The antibody Fv described here covered a mostly helical surface of a DUF6471 domain-containing protein from Comamonas. The patch took in a helix bearing charged and polar side chains, the loop leading into it, and the end of another helix farther along the chain.

Target sequence: MEPDWEDQARTIIRVELVRARVNYKELAWRFEQMGIQETAANLSNKVARGRFSFAFFLQCMTAIGVTVVDINGAVNGALLMKVPEGDN

Starting design: VH: EVKLVESGGGLVKPGGSLKLSCAASGFNFGLYSMSWIRQTPEKRLEWVATIALSGRKTYYPDSVKGRFTISKDNARNTLYLQMSSLRSGDTALYYCTRLDILERAFYVWGQGTTVTVSS VL: DVLMTQTPLSLPVSLGDQASISCRSSQSLDEEGGNTYLEWYLQKPGQSPKLLIYKVSNRASGVPDRFSGSGSGTDFTLKISRVEAEDLGVYYCFQSQDNSLTFGSGTKLEIK

Predicted starting complex, target first:
Amino acid sequence: MEPDWEDQARTIIRVELVRARVNYKELAWRFEQMGIQETAANLSNKVARGRFSFAFFLQCMTAIGVTVVDINGAVNGALLMKVPEGDN
Amino acid sequence: EVKLVESGGGLVKPGGSLKLSCAASGFNFGLYSMSWIRQTPEKRLEWVATIALSGRKTYYPDSVKGRFTISKDNARNTLYLQMSSLRSGDTALYYCTRLDILERAFYVWGQGTTVTVSS
Amino acid sequence: DVLMTQTPLSLPVSLGDQASISCRSSQSLDEEGGNTYLEWYLQKPGQSPKLLIYKVSNRASGVPDRFSGSGSGTDFTLKISRVEAEDLGVYYCFQSQDNSLTFGSGTKLEIK
């Protein structure tokens, strides 16, 4: 069975947001400070789709102060926290 | 050494104008949001203005909106506050501050420049 | 705008005493899934304010561990476990939970 790469991508962002305690309202505010016009709803939708650009990923990590991301979660799922959309 | 130095304060009559400057050094000025915070003669601290690090978005309380303009010149590492229609209630020590967006906190403050609005 | 009320306005202490300063906001500063952006600043005589505590309870770099912050909702507290002479000055709470940035009125910590 092939890995769900879109699920892995959105999970990485969601885990880092939870760790930083940054909700989408705060993420949108930080994007605005960085000169990037986004709404909380649009950010939530973009993350949920899992098909965002690497540039968008870098913007998210910068906005929450993350400089290191562990990508071994696809191989070792116990290291990544899953955040169901309904339990956000 | 991270440093902020304000200048341009002085005595001005009600209805007058004044432009404050804040020279920044020791950090990458273009990567930080900046604010002006004032301290009244009663020692109250009041937020006056914030400019986003991009320079594209500015924020003001209603008490100064329309009268004050914050701006930044990244090439000169300088923050500005253009004040107009000054009132006696604007008399204060004006601080330049650096806003760190990860904590929404002011880690770096200047020494301030005094504005006195008096007949 | 969020009103920040500090008590007491003046707090006389002896060196070595514990001190406790209260800050109350006119509305909850908590957000579901988010941080509470409540800070404490100290202004020593003749100096600019300095950050002590951010996000309710995190000490800024170089702040001694005798300073602690706590609270949630509308009620927040700064405690100093053993007051030293260098701690004297005016303490301000501050909230930046939205684009309405407001300070408390200040609490002057002074020697009895």
């Amino acid at each position: 069975m092939e890995p769900d790469w879109e699920d892995q991508a959105r999970t990485i962002i969601r885990v880092e947001l939870v760790r930083a305690r940054v909700n989408y309202k705060e993420l949108a505010w930080r994007f605005e400070q960085m000169g990037i016009q986004e709404t909380a709803a649009n950010l939530s939708n973009k993350v949920a789709r899992g098909r965002f650009s690497f540039a968008f990923f870098l913007q998210c990590m910068t906005a929450i102060g993350v400089t290191v991301v562990d990508i071994n979660g696809a191989v070792n799922g116990a290291l990544l926290m899953k955040v169901p959309e309904g339990d956000n | 050494e991270v440093k902020l130095v304000e200048s341009g304060g002085g005595l001005v009559k009600p209805g007058g104008s004044l432009k404050l400057s804040c020279a920044a050094s020791g950090f990458n000025f273009g990567l930080y949001s900046m604010s002006w915070i004032r301290q009244t003669p009663e020692k109250r601290l009041e937020w006056v203005a914030t400019i986003a690090l991009s320079g594209r978005k500015t924020y003001y309380p209603d008490s100064v909106k329309g009268r004050f303009t914050i701006s930044k010149d990244n090439a000169r590492n300088t923050l500005y506050l253009q004040m107009s229609s000054l009132r006696s209630g604007d008399t204060a020590l004006y601080y330049c501050t650096r806003l760190d967006i990860l904590e929404r906190a002011f880690y770096v403050w200047g020494q301030g420049t005094t504005v006195t609005v008096s007949s | 705008d969020v009103l920040m009320t500090q008590t007491p306005l003046s707090l006389p202490v002896s060196l070595g005493d514990q001190a406790s300063i209260s800050c109350r906001s006119s509305q909850s500063l908590d957000e579901e899934g988010g941080n509470t952006y409540l800070e404490w600043y100290l202004q020593k005589p003749g100096q600019s304010p300095k950050l002590l505590i951010y996000k309710v309870s995190n000490r800024a770099s170089g702040v001694p561990d005798r300073f602690s912050g706590s609270g949630s909702g509308t009620d927040f507290t700064l405690k100093i476990s053993r007051v030293e002479a260098e701690d004297l000055g005016v303490y301000y709470c501050f909230q930046s939970q939205d684009n309405s940035l407001t300070f408390g009125s200040g609490t002057k910590l002074e020697i009895k």

All structures and gains or losses in binding were computed, and no experiment checked them. Residues are numbered sequentially along each chain, without an antibody numbering scheme.

At the start, heavy CDR-H1 and CDR-H2 gathered around target Gln33, CDR-H3 lay against Glu26, Trp29 and Arg30, and light CDR-L1 followed the target from Ala20 to Glu26. Each round was compared with the working design, the best found up to then.

Round 1 tried light N58D, and predicted binding stayed about the same. Neither residue at this CDR-L2 position touched the target steadily. Elsewhere, light Asn99 lost its hydrogen bond to target Trp29 at no evident cost. The substitution was not kept.

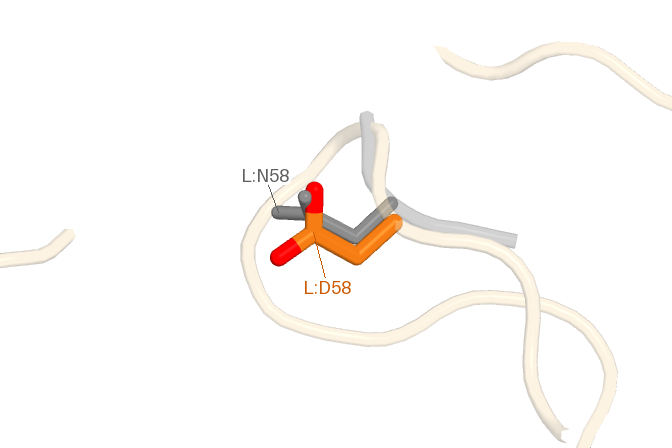
Light N58D, with no target residue near enough to draw; close-ups show the old side chain in gray, the new one in orange and target residues in blue. Only one of the repeated predictions is pictured each time, with dashes for its possible hydrogen bonds; the description keeps to bonds found in a majority of the models.

Round 2 combined heavy L102Y with light G34T+N35D and was predicted to boost binding. In CDR-H3, Tyr102 kept the leucine's backbone hydrogen bond to target Arg30 and its packing against Ile64 and Gly65. It also reached Ala63 and hydrogen-bonded to the backbone of Thr62, as suits a long ring tipped with a hydroxyl.

In CDR-L1, Thr34 added a hydrogen bond to the backbone of target Arg21 and rested against Asn23. Asp35 traded the asparagine's bonds to the Ala20 and Arg21 backbone for a salt bridge with Arg21. Nearby, light Gly33 gained a backbone bond to target Asn23, while light Glu31 lost its bond to that residue. Any of the three substitutions could have helped, and all entered the working design.

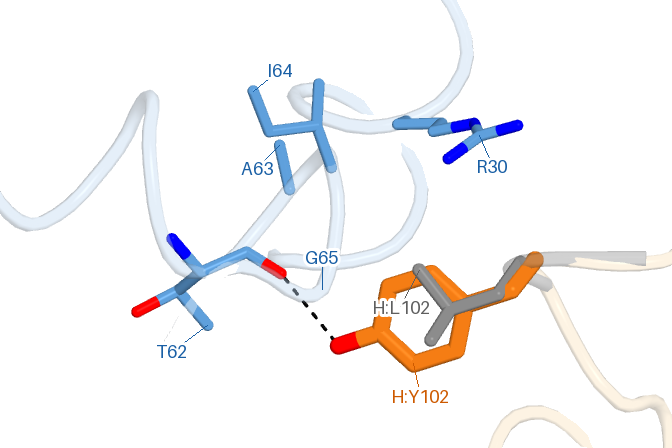
Heavy L102Y with target Arg30, Thr62, Ala63, Ile64 and Gly65.

Heavy S33I, alone in round 3, gave a predicted boost in binding. The CDR-H1 serine had hydrogen-bonded to target Gln33, whereas isoleucine packed against it. Heavy Tyr59 also gained packing on Gln33, and heavy Ile101 on Arg30. Glutamine has a nonpolar stem beneath its amide, and enclosing it more snugly was probably worth more than the serine's bond. Ile33 was carried forward.

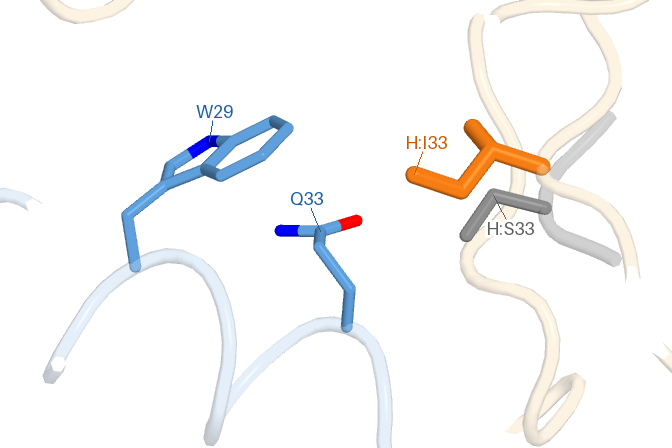
Heavy S33I beside target Trp29 and Gln33.

In round 4, heavy N28T+L53A+I101F with light T34L was predicted to diminish binding. Heavy position 28 stayed out of contact. Ala53 only grazed target Gln33, where leucine had supplied packing and a backbone bond. Phe101 reached target Met34 and Ala63 but left Trp29, and neighboring heavy Tyr102 lost its contacts with Arg30 and Ala63, suggesting that the new ring crowded it.

Light Leu34 added packing on target Glu26 but had no hydroxyl to offer the Arg21 backbone. Light Tyr37 lost its bond to Glu26, though light Glu31 regained one to Asn23. No single cause could be separated out, and the set was dropped.

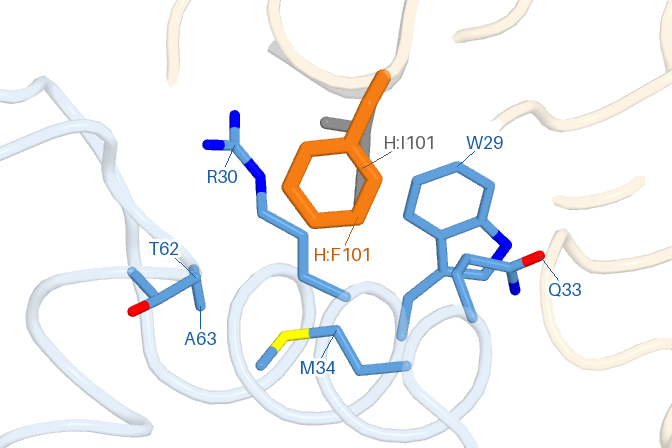
Heavy I101F among target Trp29, Arg30, Gln33, Met34, Thr62 and Ala63.

Heavy A52Y+Y102S, in round 5, was predicted to diminish binding sharply. The variant could not be placed reliably on the target, so its contacts were unknown. Ala52 in CDR-H2 had sat against target Gln33, where a tyrosine may not fit, and serine was probably too short to replace Tyr102 along Thr62 to Gly65. Neither was retained.

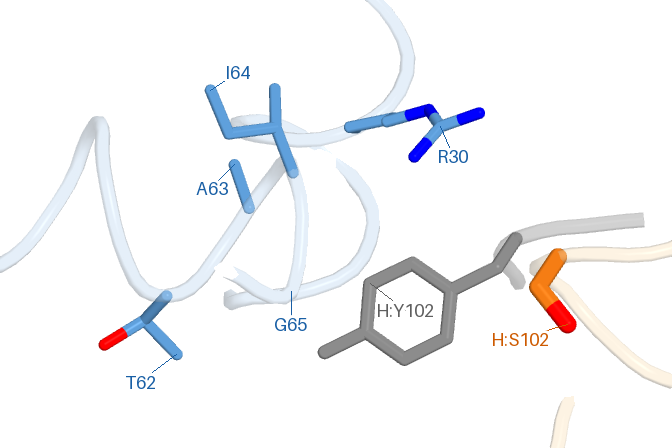
Heavy Y102S with target Arg30 and Thr62 through Gly65.

Round 6 brought heavy S54G+Y59R+I101A with light E31S, and predicted binding fell steeply. No dependable bound arrangement emerged. Previously, Ser54 had bonded backbone to backbone with target Gln33, Tyr59 had hydrogen-bonded to Glu32 and Gln33, and Ile101 had covered Trp29, Arg30 and Gln33. Light Glu31 had paired with target Lys25. Losing shaped side chains and a charge pair while loosening CDR-H2 with glycine may have been too much at once, and the working design stood.

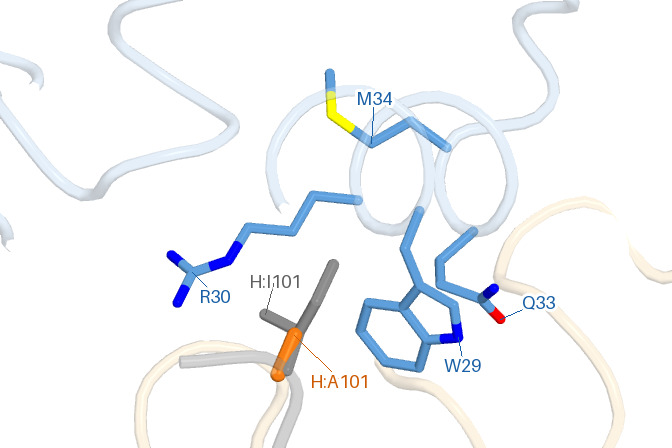
Heavy I101A with target Trp29, Arg30, Gln33 and Met34.

For heavy I33D+R104W with light G33E+Y37F, in round 7, the prediction was greatly diminished binding. With the docking uncertain, only the old contacts offered clues. Aspartate put a charge where heavy Ile33 had packed on target Gln33. Tryptophan removed the salt bridge from heavy Arg104 to Glu26, and phenylalanine lacked the hydroxyl through which light Tyr37 could bond to Glu26 and Arg30. Light Gly33 had made backbone bonds with target Val22 and Asn23. Stripping Glu26 of its polar partners was one plausible cause, and all four substitutions were discarded.

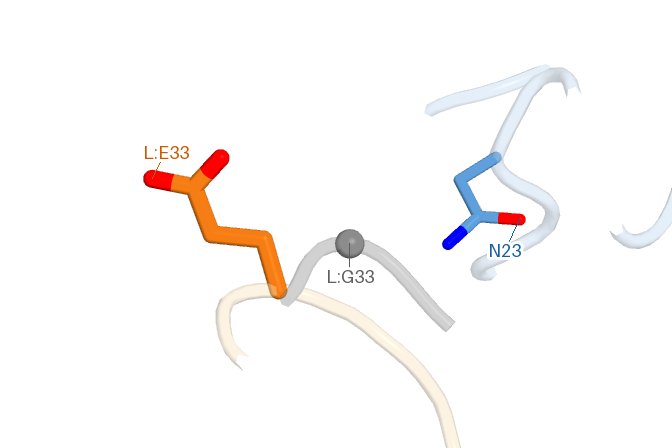
Light G33E near target Asn23, with the variant laid onto the earlier design's pose.

Round 8 tested light G33N, which left predicted binding essentially unchanged. Asparagine kept the backbone bond to target Asn23 and lost the one to Val22. Glycine was evidently not required here, but the working design kept it.

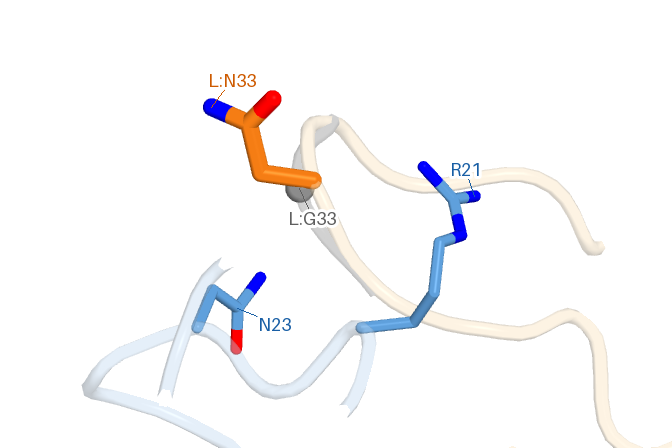
Light G33N beside target Arg21 and Asn23.

Heavy L53I+Y107D followed in round 9 and was predicted to boost binding. Ile53 preserved the backbone bond to target Gln33 but gave up the leucine's packing, and CDR-H3 position 107 made no lasting contact before or after. The contacts did not explain the gain, though a change in loop shape or overall charge might. Both substitutions joined the working design.

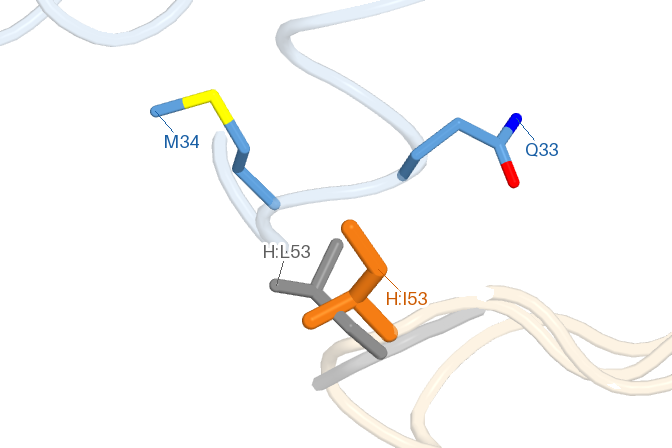
Heavy L53I with target Gln33 and Met34.

Round 10 made the single substitution heavy Y102A, predicted to diminish binding. Alanine merely brushed target Arg30, and the bonds to Arg30 and Thr62 disappeared along with the packing on Ala63, Ile64 and Gly65. Heavy Ile53 picked up packing on Gln33 without making up the difference. Together with the earlier leucine and serine variants, this suggested that the position needed a large side chain to reach the end of the other helix. Tyr102 stayed.

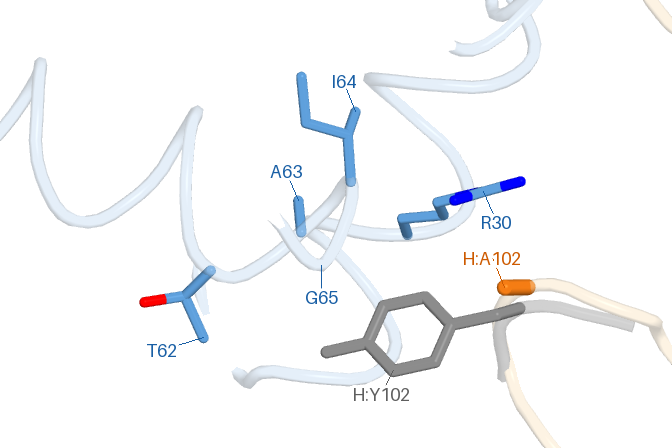
Heavy Y102A with target Arg30, Thr62, Ala63, Ile64 and Gly65.

In round 11, heavy A52R+Y59A+R104Q with light N99L was predicted to diminish binding severely. No trustworthy complex was obtained. Arginine, like tyrosine before it, put bulk where Ala52 had fitted against target Gln33. Ala59 could not reproduce the tyrosine's bonds to Glu32 and Gln33, Gln104 had no charge to pair with Glu26, and light Leu99 lacked the amide that had bonded to Trp29. Their separate effects were unknown, and none was kept.

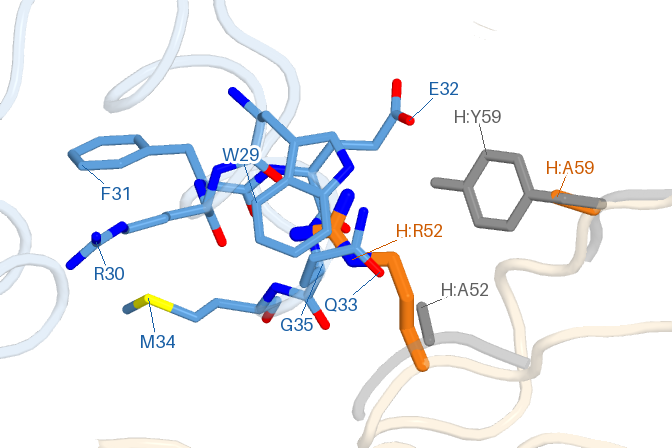
Heavy A52R+Y59A against target Trp29 through Gly35, with the variant laid onto the earlier design's pose.

Light E32P+G33N, in round 12, made little difference to predicted binding. Both CDR-L1 positions still held target Asn23 through their backbones, which probably explained the tolerance for new side chains. Even proline, which cannot donate a backbone hydrogen bond, can accept one at its carbonyl. The pair was not adopted.

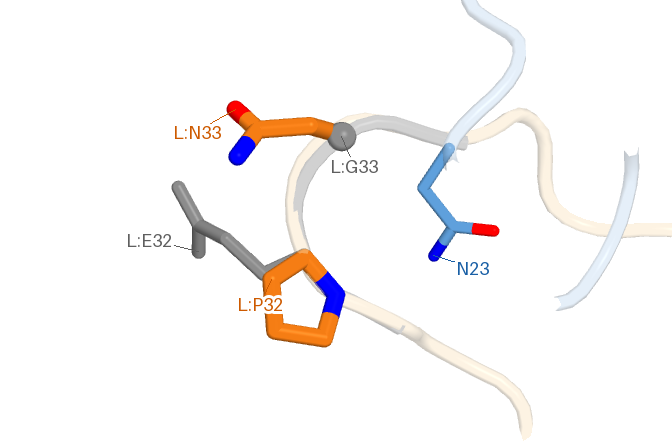
Light E32P+G33N next to target Asn23.

Round 13 joined heavy R56K+E103D+F106L to light G33N, with a predicted boost in binding. Lys56, like the arginine, only skimmed target Gly35, and heavy positions 103 and 106 had no stable contact in either form. Light Asn33 again kept the backbone bond to Asn23 but not to Val22. Because G33N alone had been neutral, the heavy substitutions or the combination probably mattered, though no new contact showed how. All four passed into the working design.

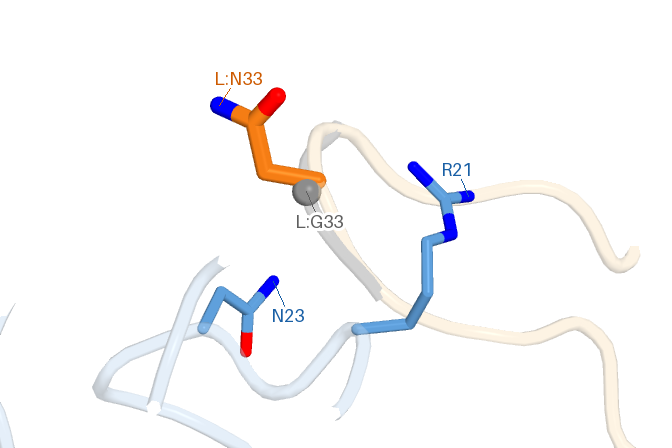
Light G33N with target Arg21 and Asn23.

With heavy L99M and light E32P+L101W in round 14, predicted binding held about level. Heavy position 99 remained out of contact, light Pro32 preserved the backbone bond to target Asn23, and Trp101 in CDR-L3 came only into marginal contact with target Trp29. The larger ring apparently found little to pack against, and the set was left out.

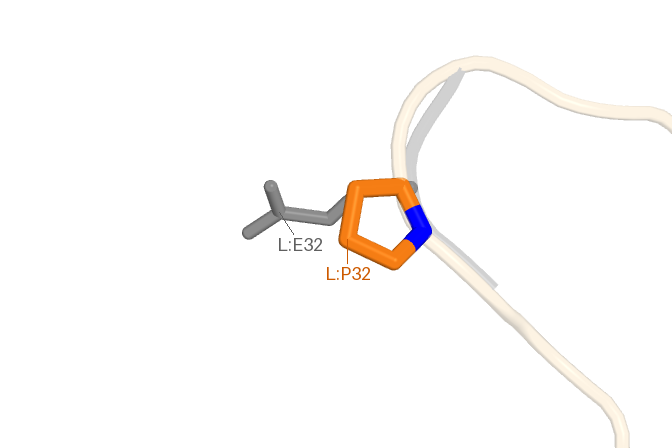
Light E32P, with no target residue close enough to draw.

Round 15 tried heavy N28T+G30S with light E32P and produced no appreciable shift in predicted binding. Neither CDR-H1 position engaged the target before or after, and Pro32 once more kept the glutamate's backbone bond to target Asn23. The working design was unchanged.

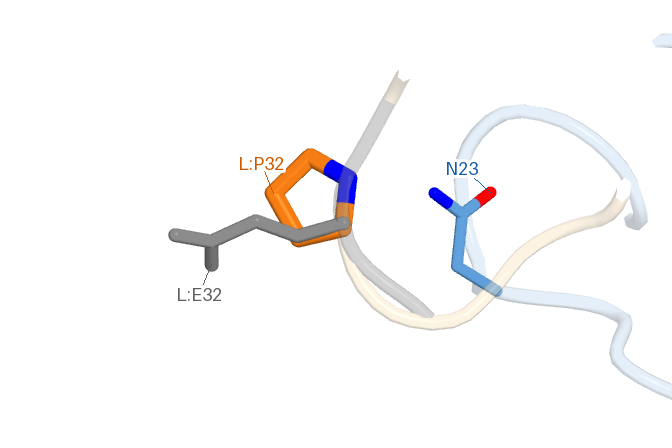
Light E32P beside target Asn23.

Light N58D+L101W, in round 16, was likewise predicted to be about neutral for binding. Neither position touched the target consistently. Light Asp98 gained a salt bridge with target Lys25, perhaps worth little because water competes for exposed charges. These substitutions were not taken up.

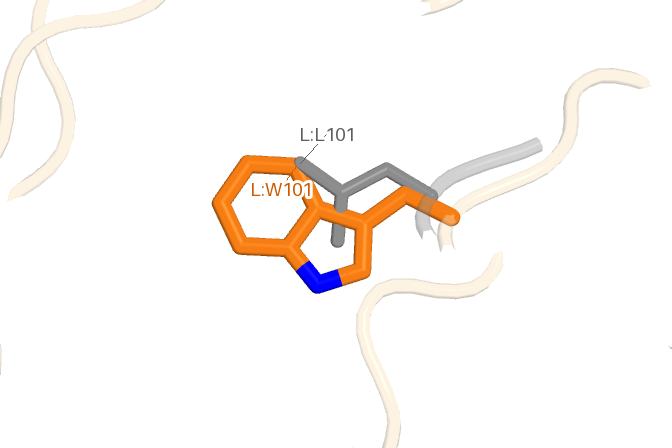
Light L101W, with no target residue within drawing range.

The best design overall came from round 13. It carried heavy S33I+L53I+R56K+L102Y+E103D+F106L+Y107D and light G33N+G34T+N35D, had a confidently modelled interface, and was predicted to bind far better than the start.

Final design: VH: EVKLVESGGGLVKPGGSLKLSCAASGFNFGLYIMSWIRQTPEKRLEWVATIAISGKKTYYPDSVKGRFTISKDNARNTLYLQMSSLRSGDTALYYCTRLDIYDRALDVWGQGTTVTVSS VL: DVLMTQTPLSLPVSLGDQASISCRSSQSLDEENTDTYLEWYLQKPGQSPKLLIYKVSNRASGVPDRFSGSGSGTDFTLKISRVEAEDLGVYYCFQSQDNSLTFGSGTKLEIK

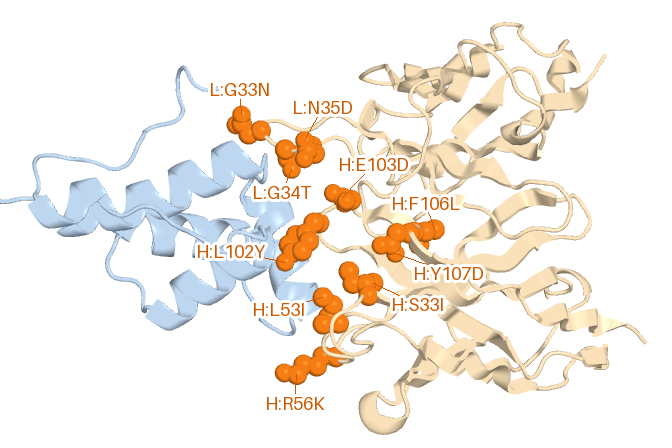
The whole final complex, with the target in pale blue, the binder in pale orange and side chains that differ from the start as orange spheres.

For this target, the predictions favored close packing around Gln33 and a long reach toward Thr62 through Gly65. The clearest evidence, from single substitutions, supported a branched hydrophobic residue at heavy 33 and a large side chain at heavy 102, where tyrosine also offered a hydroxyl. The best design completed the Gln33 site with a small heavy Ala52, backbone bonds from heavy Ile53 and Ser54, hydrogen bonds from heavy Tyr59, and packing from heavy Ile101.

Along the rest of the patch, the favored designs matched charges: heavy Arg104 to target Glu26, light Glu31 to Lys25, and light Asp35 to Arg21. Hydroxyl-bearing light Thr34 and Tyr37 served the Arg21 backbone and the Glu26 and Arg30 pair, respectively. Light 32 and 33 worked through their backbones and tolerated proline and asparagine, respectively.

The predictions argued most directly against shrinking heavy 102. Bulk at heavy 52, charge at heavy 33, and replacement of heavy Tyr59, Ile101, Arg104 or light Tyr37 also looked best avoided, although each was tested only alongside other substitutions.